# Mutating a helical minibinder against a Phytophthora glycosyltransferase

The binder covers a surface where helices rich in methionine and aromatic side chains meet loops bearing arginine, histidine and tryptophan. This surface belongs to a glycosyltransferase 61 catalytic domain-containing protein from Phytophthora rubi.

Target sequence: MMRDFRDEALRTMKVGAHKTDPKRCLVTVISRRPYGGRRIQRVWRNEDEILSQMRSDYKFAYRFGECEFQSLDFVNMTMHDQMQVMVDSDVVIGMHGAGMVNVMWTRPETLVVEIFPQRRWRWGYRNLCQYLGCSWREFRGGSDVFVQTTDPNDTGMDKRLWYDEWKRFFDPLFRDAIARLEQPFSSS

Starting minibinder, with 66 residues in two helices: SQKAKLALFKKRIKEWQDAIIQLEDAEDEREDNGASKEINEKIKRDQQKVDDTFEDAMAALAVANS

A model of the two together, with the target as the first chain:
Amino acid sequence: MMRDFRDEALRTMKVGAHKTDPKRCLVTVISRRPYGGRRIQRVWRNEDEILSQMRSDYKFAYRFGECEFQSLDFVNMTMHDQMQVMVDSDVVIGMHGAGMVNVMWTRPETLVVEIFPQRRWRWGYRNLCQYLGCSWREFRGGSDVFVQTTDPNDTGMDKRLWYDEWKRFFDPLFRDAIARLEQPFSSS
Amino acid sequence: SQKAKLALFKKRIKEWQDAIIQLEDAEDEREDNGASKEINEKIKRDQQKVDDTFEDAMAALAVANS
């Protein structure tokens, strides 16, 4: 039921299918999540550094084209464009929070990585992926960043990741996702 | 009109997504502050809202496609 609903919703919204002749591997970081107009919580403080290092390591990891790494804030996107980005993405990465709800639009077996504060345990988006077919993984590495601030939009529960630790976690998952992306070119 | 049906469907999808987010927030609160009668009842209501908004989204989709 839920998978049939997703597929029909995407069709009704005229969201294009994932390309049958893909010339890229697409990694999307869901960057910001102001829910209900509230302050931004759980910010990935060094997202740009980690993205830059992933681009350097993985640009040519996909056999049939380049791997692209993008960071998107969905606030200013239409629902169609949010859906389309999720359908097009081969890997989705995000901090735990409201922004992860859009993983409901991913293709089955899409790698979804949810980054958590060290002491936060939550299963909602794992359960959503179980119903819809995405391959959910959690990451608790790096350090929680505690910031004392007068800005009500800064939680002090942010994350900073260490790339070597992130790579040890991400590399085998990403290589497996790429292998799955490459496999259909020898069949239908 | 077909534009109105599609607009209603988009609204129902947003409501369903918001219900999911509210449930996740309530689950986070329970983990942070511990279980209580109040938070357990809120989680039950939030789960029901997720179910109800999903049904509403399915109904709006059927109208938009009919």

Every structure and every effect on binding described here is predicted by computation, not measured. Each round mutates the parent sequence, meaning the best design so far, and is compared with it.

## Round 1: Q17W, A57I, A64L

What happens when both binder helices gain hydrophobic bulk?

The variant ranks far worse. In the parent, Gln17 rests against the target's Val101 and Met104, Ala57 meets its Phe5, and Ala64 grazes its Thr12. The variant cannot be placed reliably, so crowding is only a possible explanation.

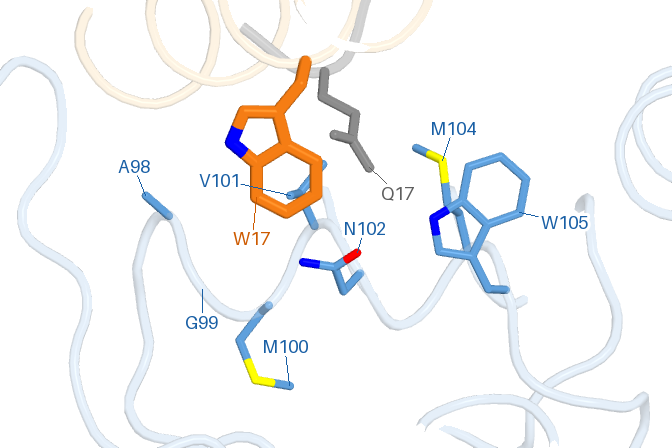
Q17W, overlaid on the parent's pose near target Val101 and Met104, with the old side chain gray, the new one orange and target residues blue. Throughout, dashed lines are the polar contacts of just the one model drawn; the text counts only contacts that most of the models share.

## Round 2: K10E, F54M

How do a charge reversal on the first helix and a methionine on the second fare?

Together they are predicted to strengthen binding, and both pass into the new parent sequence. Glu10 lies against the target's Met13 and Met79, as lysine did. Met54 only brushes target Met2, whereas phenylalanine covered Met2 and Phe5. These contacts do not explain the gain, and neither mutation can be credited alone.

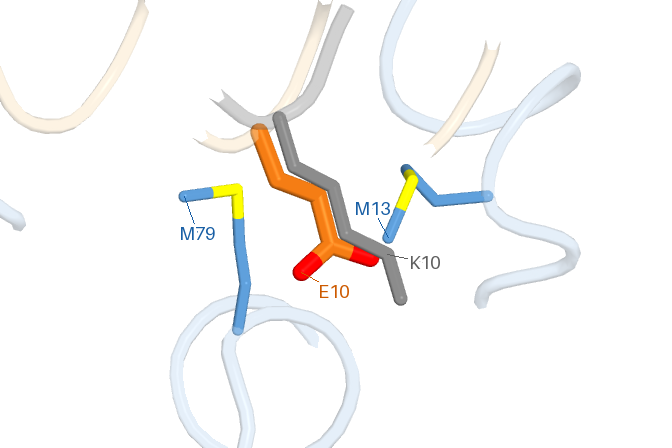
K10E beside target Met13 and Met79.

## Round 3: E31Q, M58W

What comes of trading an acid for an amide and a methionine for tryptophan?

This pair ranks worse. Gln31 gives up glutamate's salt bridges to the target's Arg120 and Arg122, though it hydrogen-bonds to the backbone of Trp121. Trp58 extends from target Phe5 to Met1 and Met2. The added contacts may not repay the lost charge pairing.

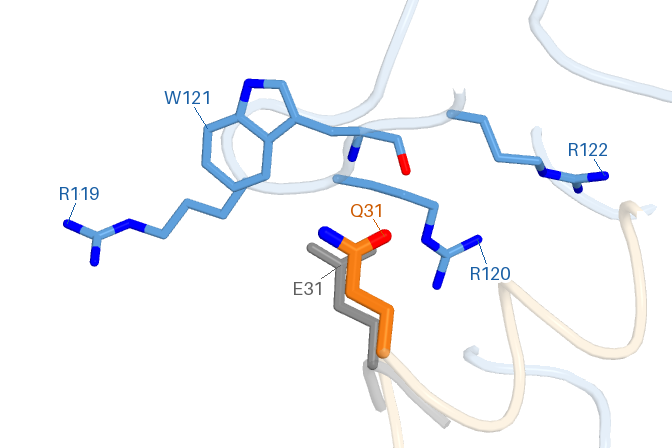
E31Q with target Arg120, Trp121 and Arg122.

## Round 4: Q17E, L61H

How does the design respond to more polar side chains on both helices?

Predicted binding weakens sharply, and no dependable pose emerges. The parent's Gln17 touches target Val101, while Leu61 nestles among target Phe5, Glu8, Ala9 and Thr12. Burying a charge or a polar ring against largely nonpolar partners could be costly.

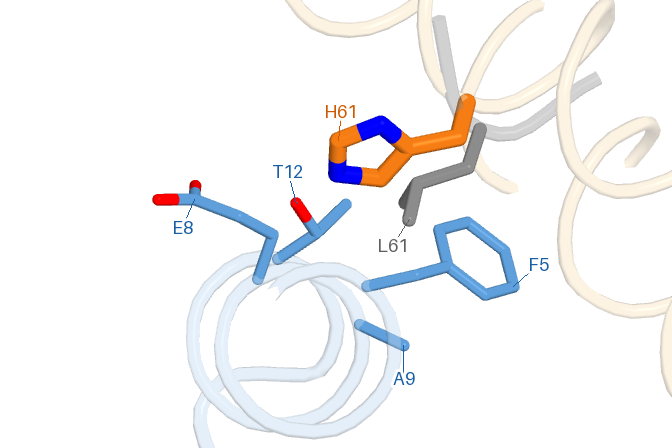
L61H near target Phe5, Glu8, Ala9 and Thr12.

## Round 5: D28N, A35E, K44E

What if the binder loses one acid and gains two elsewhere?

The result ranks worse. Asp28 forms salt bridges with the target's Arg42, Arg120 and Arg122. Asn28 hydrogen-bonds to His96 and Arg122 but cannot pair charges, a plausible source of the drop. Position 35, in the binder's loop, and position 44, on its second helix, make no lasting target contact before or after.

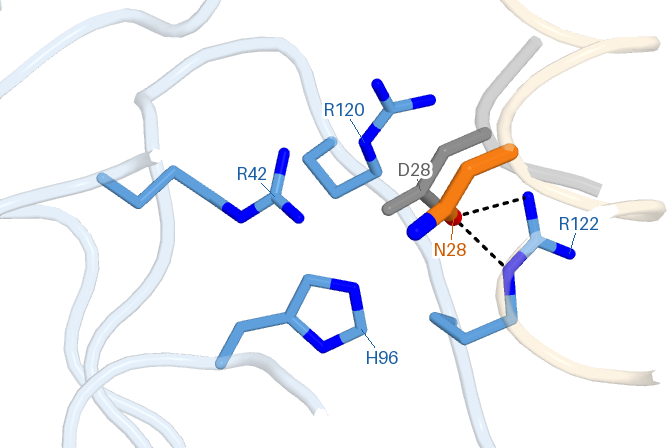
D28N among target Arg42, His96, Arg120 and Arg122.

## Round 6: L6F, K14L, E31D

How do two hydrophobic substitutions and a shorter acid affect the first helix?

They are predicted to weaken binding greatly. Phe6 and Leu14 turn glancing contacts with the target's Thr12 and Met79, respectively, into fuller ones. Asp31 keeps the salt bridges to target Arg120 and Arg122 but no longer lies against Arg120. So large a drop is not evident from these contacts.

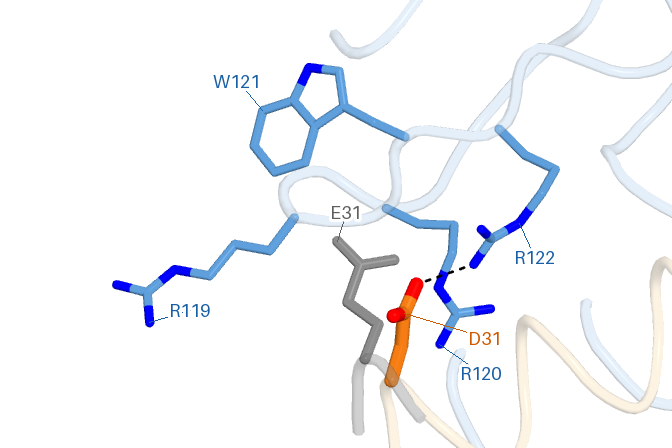
E31D facing target Arg120 and Arg122.

## Round 7: L6D, E31Y, L61V

What follows from a new acid, a new aromatic ring and a trimmed leucine?

The design ranks far worse and has no trustworthy modelled position. Tyr31 cannot reproduce glutamate's salt bridges, Val61 has less reach toward target Phe5 and Ala9, and Asp6 puts a charge where leucine skimmed target Thr12 and Met13. Any of these could contribute.

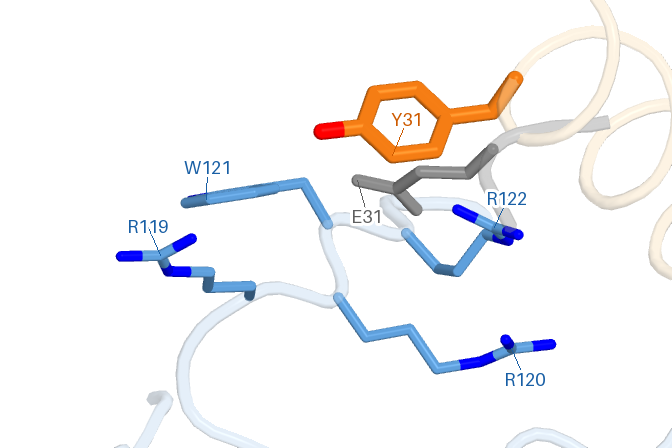
E31Y near target Arg120, Trp121 and Arg122.

## Round 8: E10D, Q17S

What does shortening two polar side chains on the first helix do?

It weakens predicted binding by a wide margin. Asp10 keeps the target's Met79 but loses Met13, and Ser17 scarcely reaches the Val101 that glutamine rested on. Length may matter because the carbon stems of polar residues can cover hydrophobic surface.

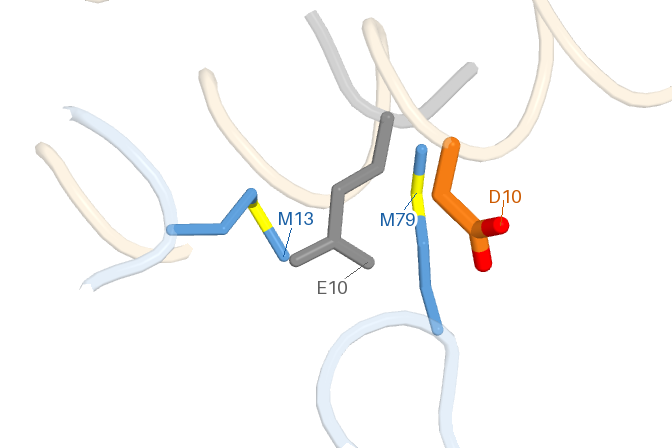
E10D beside target Met13 and Met79.

## Round 9: A57F, A64N

What is the effect of enlarging two alanines on the second helix?

The variant ranks far worse. Phe57 and Asn64 press more fully against the target's Phe5 and Thr12, respectively, than the alanines did. However, the binder's Phe9 and Ile13 both lose Phe5, suggesting that the new ring displaces existing packing.

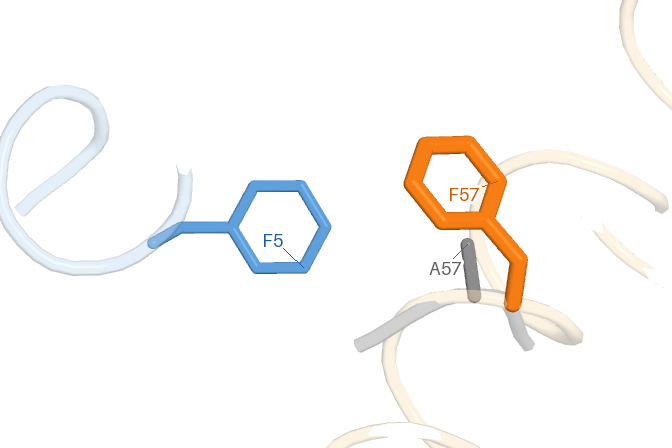
A57F next to target Phe5.

## Round 10: I13L, A64L

How does leucine do in place of an isoleucine and an alanine?

Binding is predicted to weaken. Ile13 touches the target's Phe5, Met79 and Trp105, whereas Leu13 adds Ala9 and Met13 but lets go of Trp105. Leu64, like alanine, only grazes target Thr12. Isoleucine's branching near the backbone may suit this hollow better.

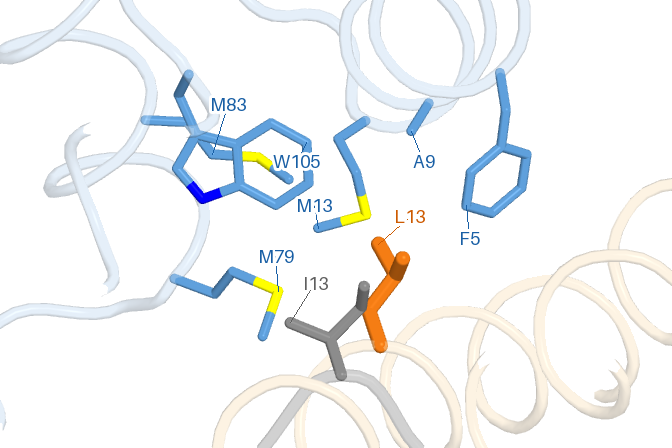
I13L among target Phe5, Ala9, Met13, Met79 and Trp105.

## Round 11: I13Y, I20M, L61R

What happens when three branched hydrophobic residues give way to longer ones?

The ranking is far worse. Tyr13 hydrogen-bonds to the target's Asn102 and Trp105 but leaves Phe5. Met20 keeps target Tyr125 and loses Val101, while Arg61 loses target Thr12 and sets a charge beside Phe5. The binder's Trp16 also parts from target Met2 and Phe5, so disrupted packing may outweigh the new hydrogen bonds.

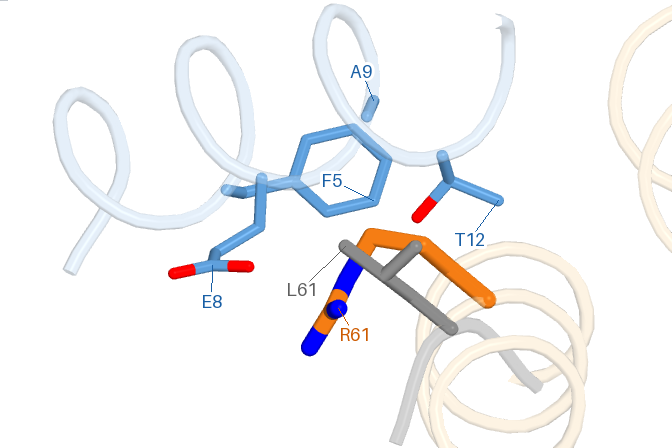
L61R with target Phe5, Glu8, Ala9 and Thr12.

## Round 12: E24I, D46L, M54F

What if two acids turn hydrophobic and position 54 returns to phenylalanine?

This combination ranks better and becomes the parent sequence. Glu24 lay against target His96 and close to the like charge of Glu114. Ile24 removes that repulsion and settles on target Gly124 and Tyr125. Phe54 covers the target's Met1, Met2 and Phe5, where methionine only brushed Met2. Position 46 has no stable target contact either way. Relieved repulsion and fuller packing are both plausible causes, but the round cannot separate them.

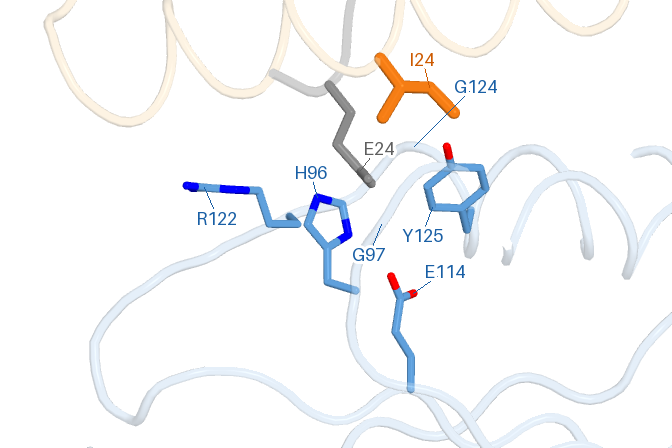
E24I near target His96, Glu114, Gly124 and Tyr125.

## Round 13: F9V, I13V, D32Y

How do two valines and a tyrosine on the first helix compare with the parent?

The ranking is essentially unchanged, and the parent stays. Val9 gives up phenylalanine's contacts with target Phe5, Ala9, Thr12 and Met13. Val13 keeps target Met79 and Trp105 and adds Phe5. Tyr32 trades a salt bridge with target Arg122 for contact with Arg120. Either the losses matter little or the gains offset them.

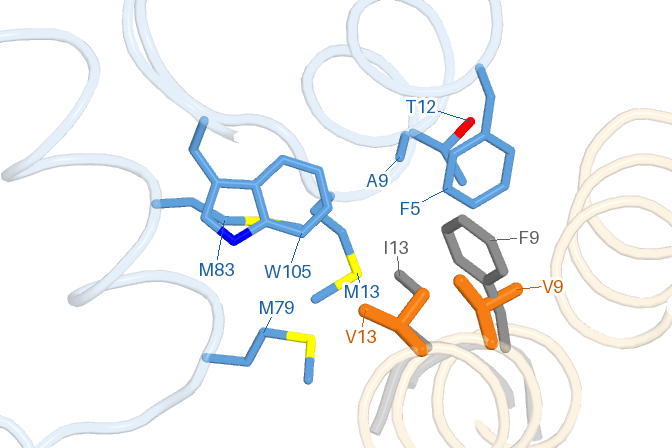
I13V and F9V facing target Phe5, Ala9, Thr12, Met13, Met79 and Trp105.

## Round 14: M58A, A64P

What do an alanine and a proline do late in the second helix?

They are predicted to weaken binding. Met58 covers the target's Met1 and Phe5, while Ala58 hardly reaches Phe5. Pro64 loses alanine's faint touch on target Thr12, and the neighboring binder Asn65 loses its hydrogen bond to target Glu8, perhaps because proline distorts the end of the helix.

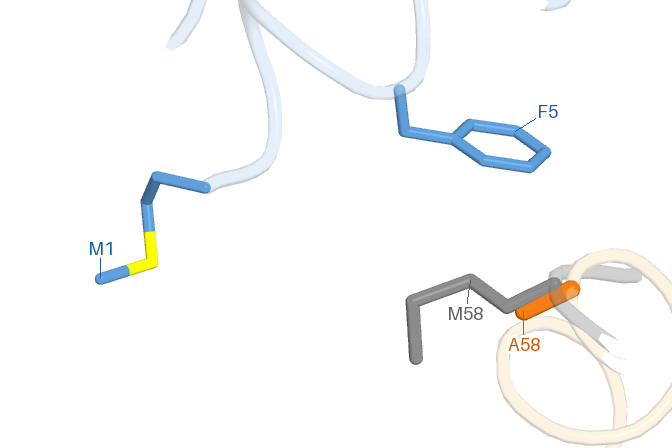
M58A beside target Met1 and Phe5.

## Round 15: I20V, D32N, A57Y

What results from a smaller branched residue, a neutralized acid and a new tyrosine?

The design ranks far worse. Val20 only skims the target's Val101, which isoleucine covered. Asn32 lies against target Arg120 without aspartate's salt bridge to Arg122, though Tyr32 also lacked that bridge and its variant held level. Tyr57 hydrogen-bonds to the backbone of target Phe5, but the binder's Phe9 and Trp16 lose that residue, again suggesting crowding.

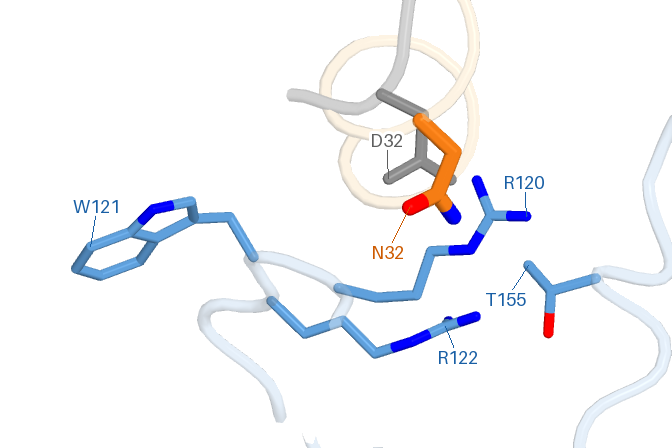
D32N near target Arg120, Trp121 and Arg122.

## Round 16: F9Y, A57Q, L61Q

How does the binder take to one added hydroxyl and two amides?

Predicted binding is much weaker. Tyr9 and Gln61 both lose the target's Phe5 while keeping their other partners. Gln57 touches Phe5, as alanine did, but brings a polar group with it. That ring probably prefers nonpolar neighbors.

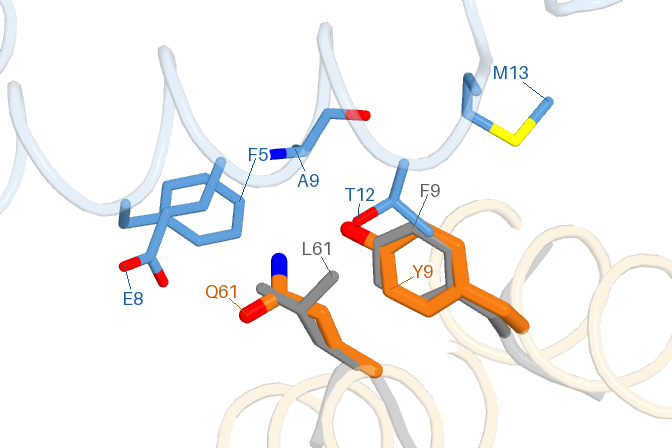
F9Y and L61Q around target Phe5, Glu8, Ala9, Thr12 and Met13.

## The resulting design

The best design comes from round 12 and carries K10E, E24I and D46L, with Phe54 restored. It ranks far better than the starting binder, and its interface is modelled with confidence.

Final sequence: SQKAKLALFEKRIKEWQDAIIQLIDAEDEREDNGASKEINEKIKRLQQKVDDTFEDAMAALAVANS

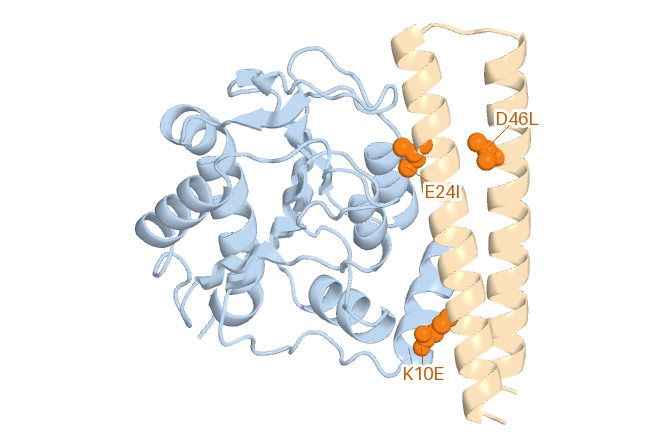
The whole final complex, with the target pale blue, the binder pale orange and side chains that differ from the start as orange spheres.

## What this target wants from a binder

Because mutations always come in groups, the preferences at single positions are inferences.

Around the target's Met1, Met2 and Phe5, the predictions favor a nonpolar cover from binder Trp16, Phe54, Met58 and Leu61, with a small alanine at 57. Phe9 joins this cluster, though it appears dispensable in one combination. Every variant that enlarges Ala57 or replaces Leu61 ranks far worse.

Toward the target's Met79, Trp105 and Val101, they favor isoleucine or possibly valine at binder position 13, isoleucine at 20 and 21, and long polar side chains such as Glu10 and Gln17. Near target Gly124 and Tyr125, a hydrophobic residue at 24 appears preferable to an acid that approaches Glu114.

At the target's arginine-rich loop, they favor keeping binder Asp28, which pairs with Arg122 and hydrogen-bonds to His96, and Glu31, which finally rests on Trp121. Position 32 seems more tolerant.

The predictions argue against bulk or polarity that disturbs the packing around target Phe5, against shortening the binder side chains that reach Val101, and probably against proline in the second helix. Extra contacts alone are a poor guide, since several variants gain them and still rank worse.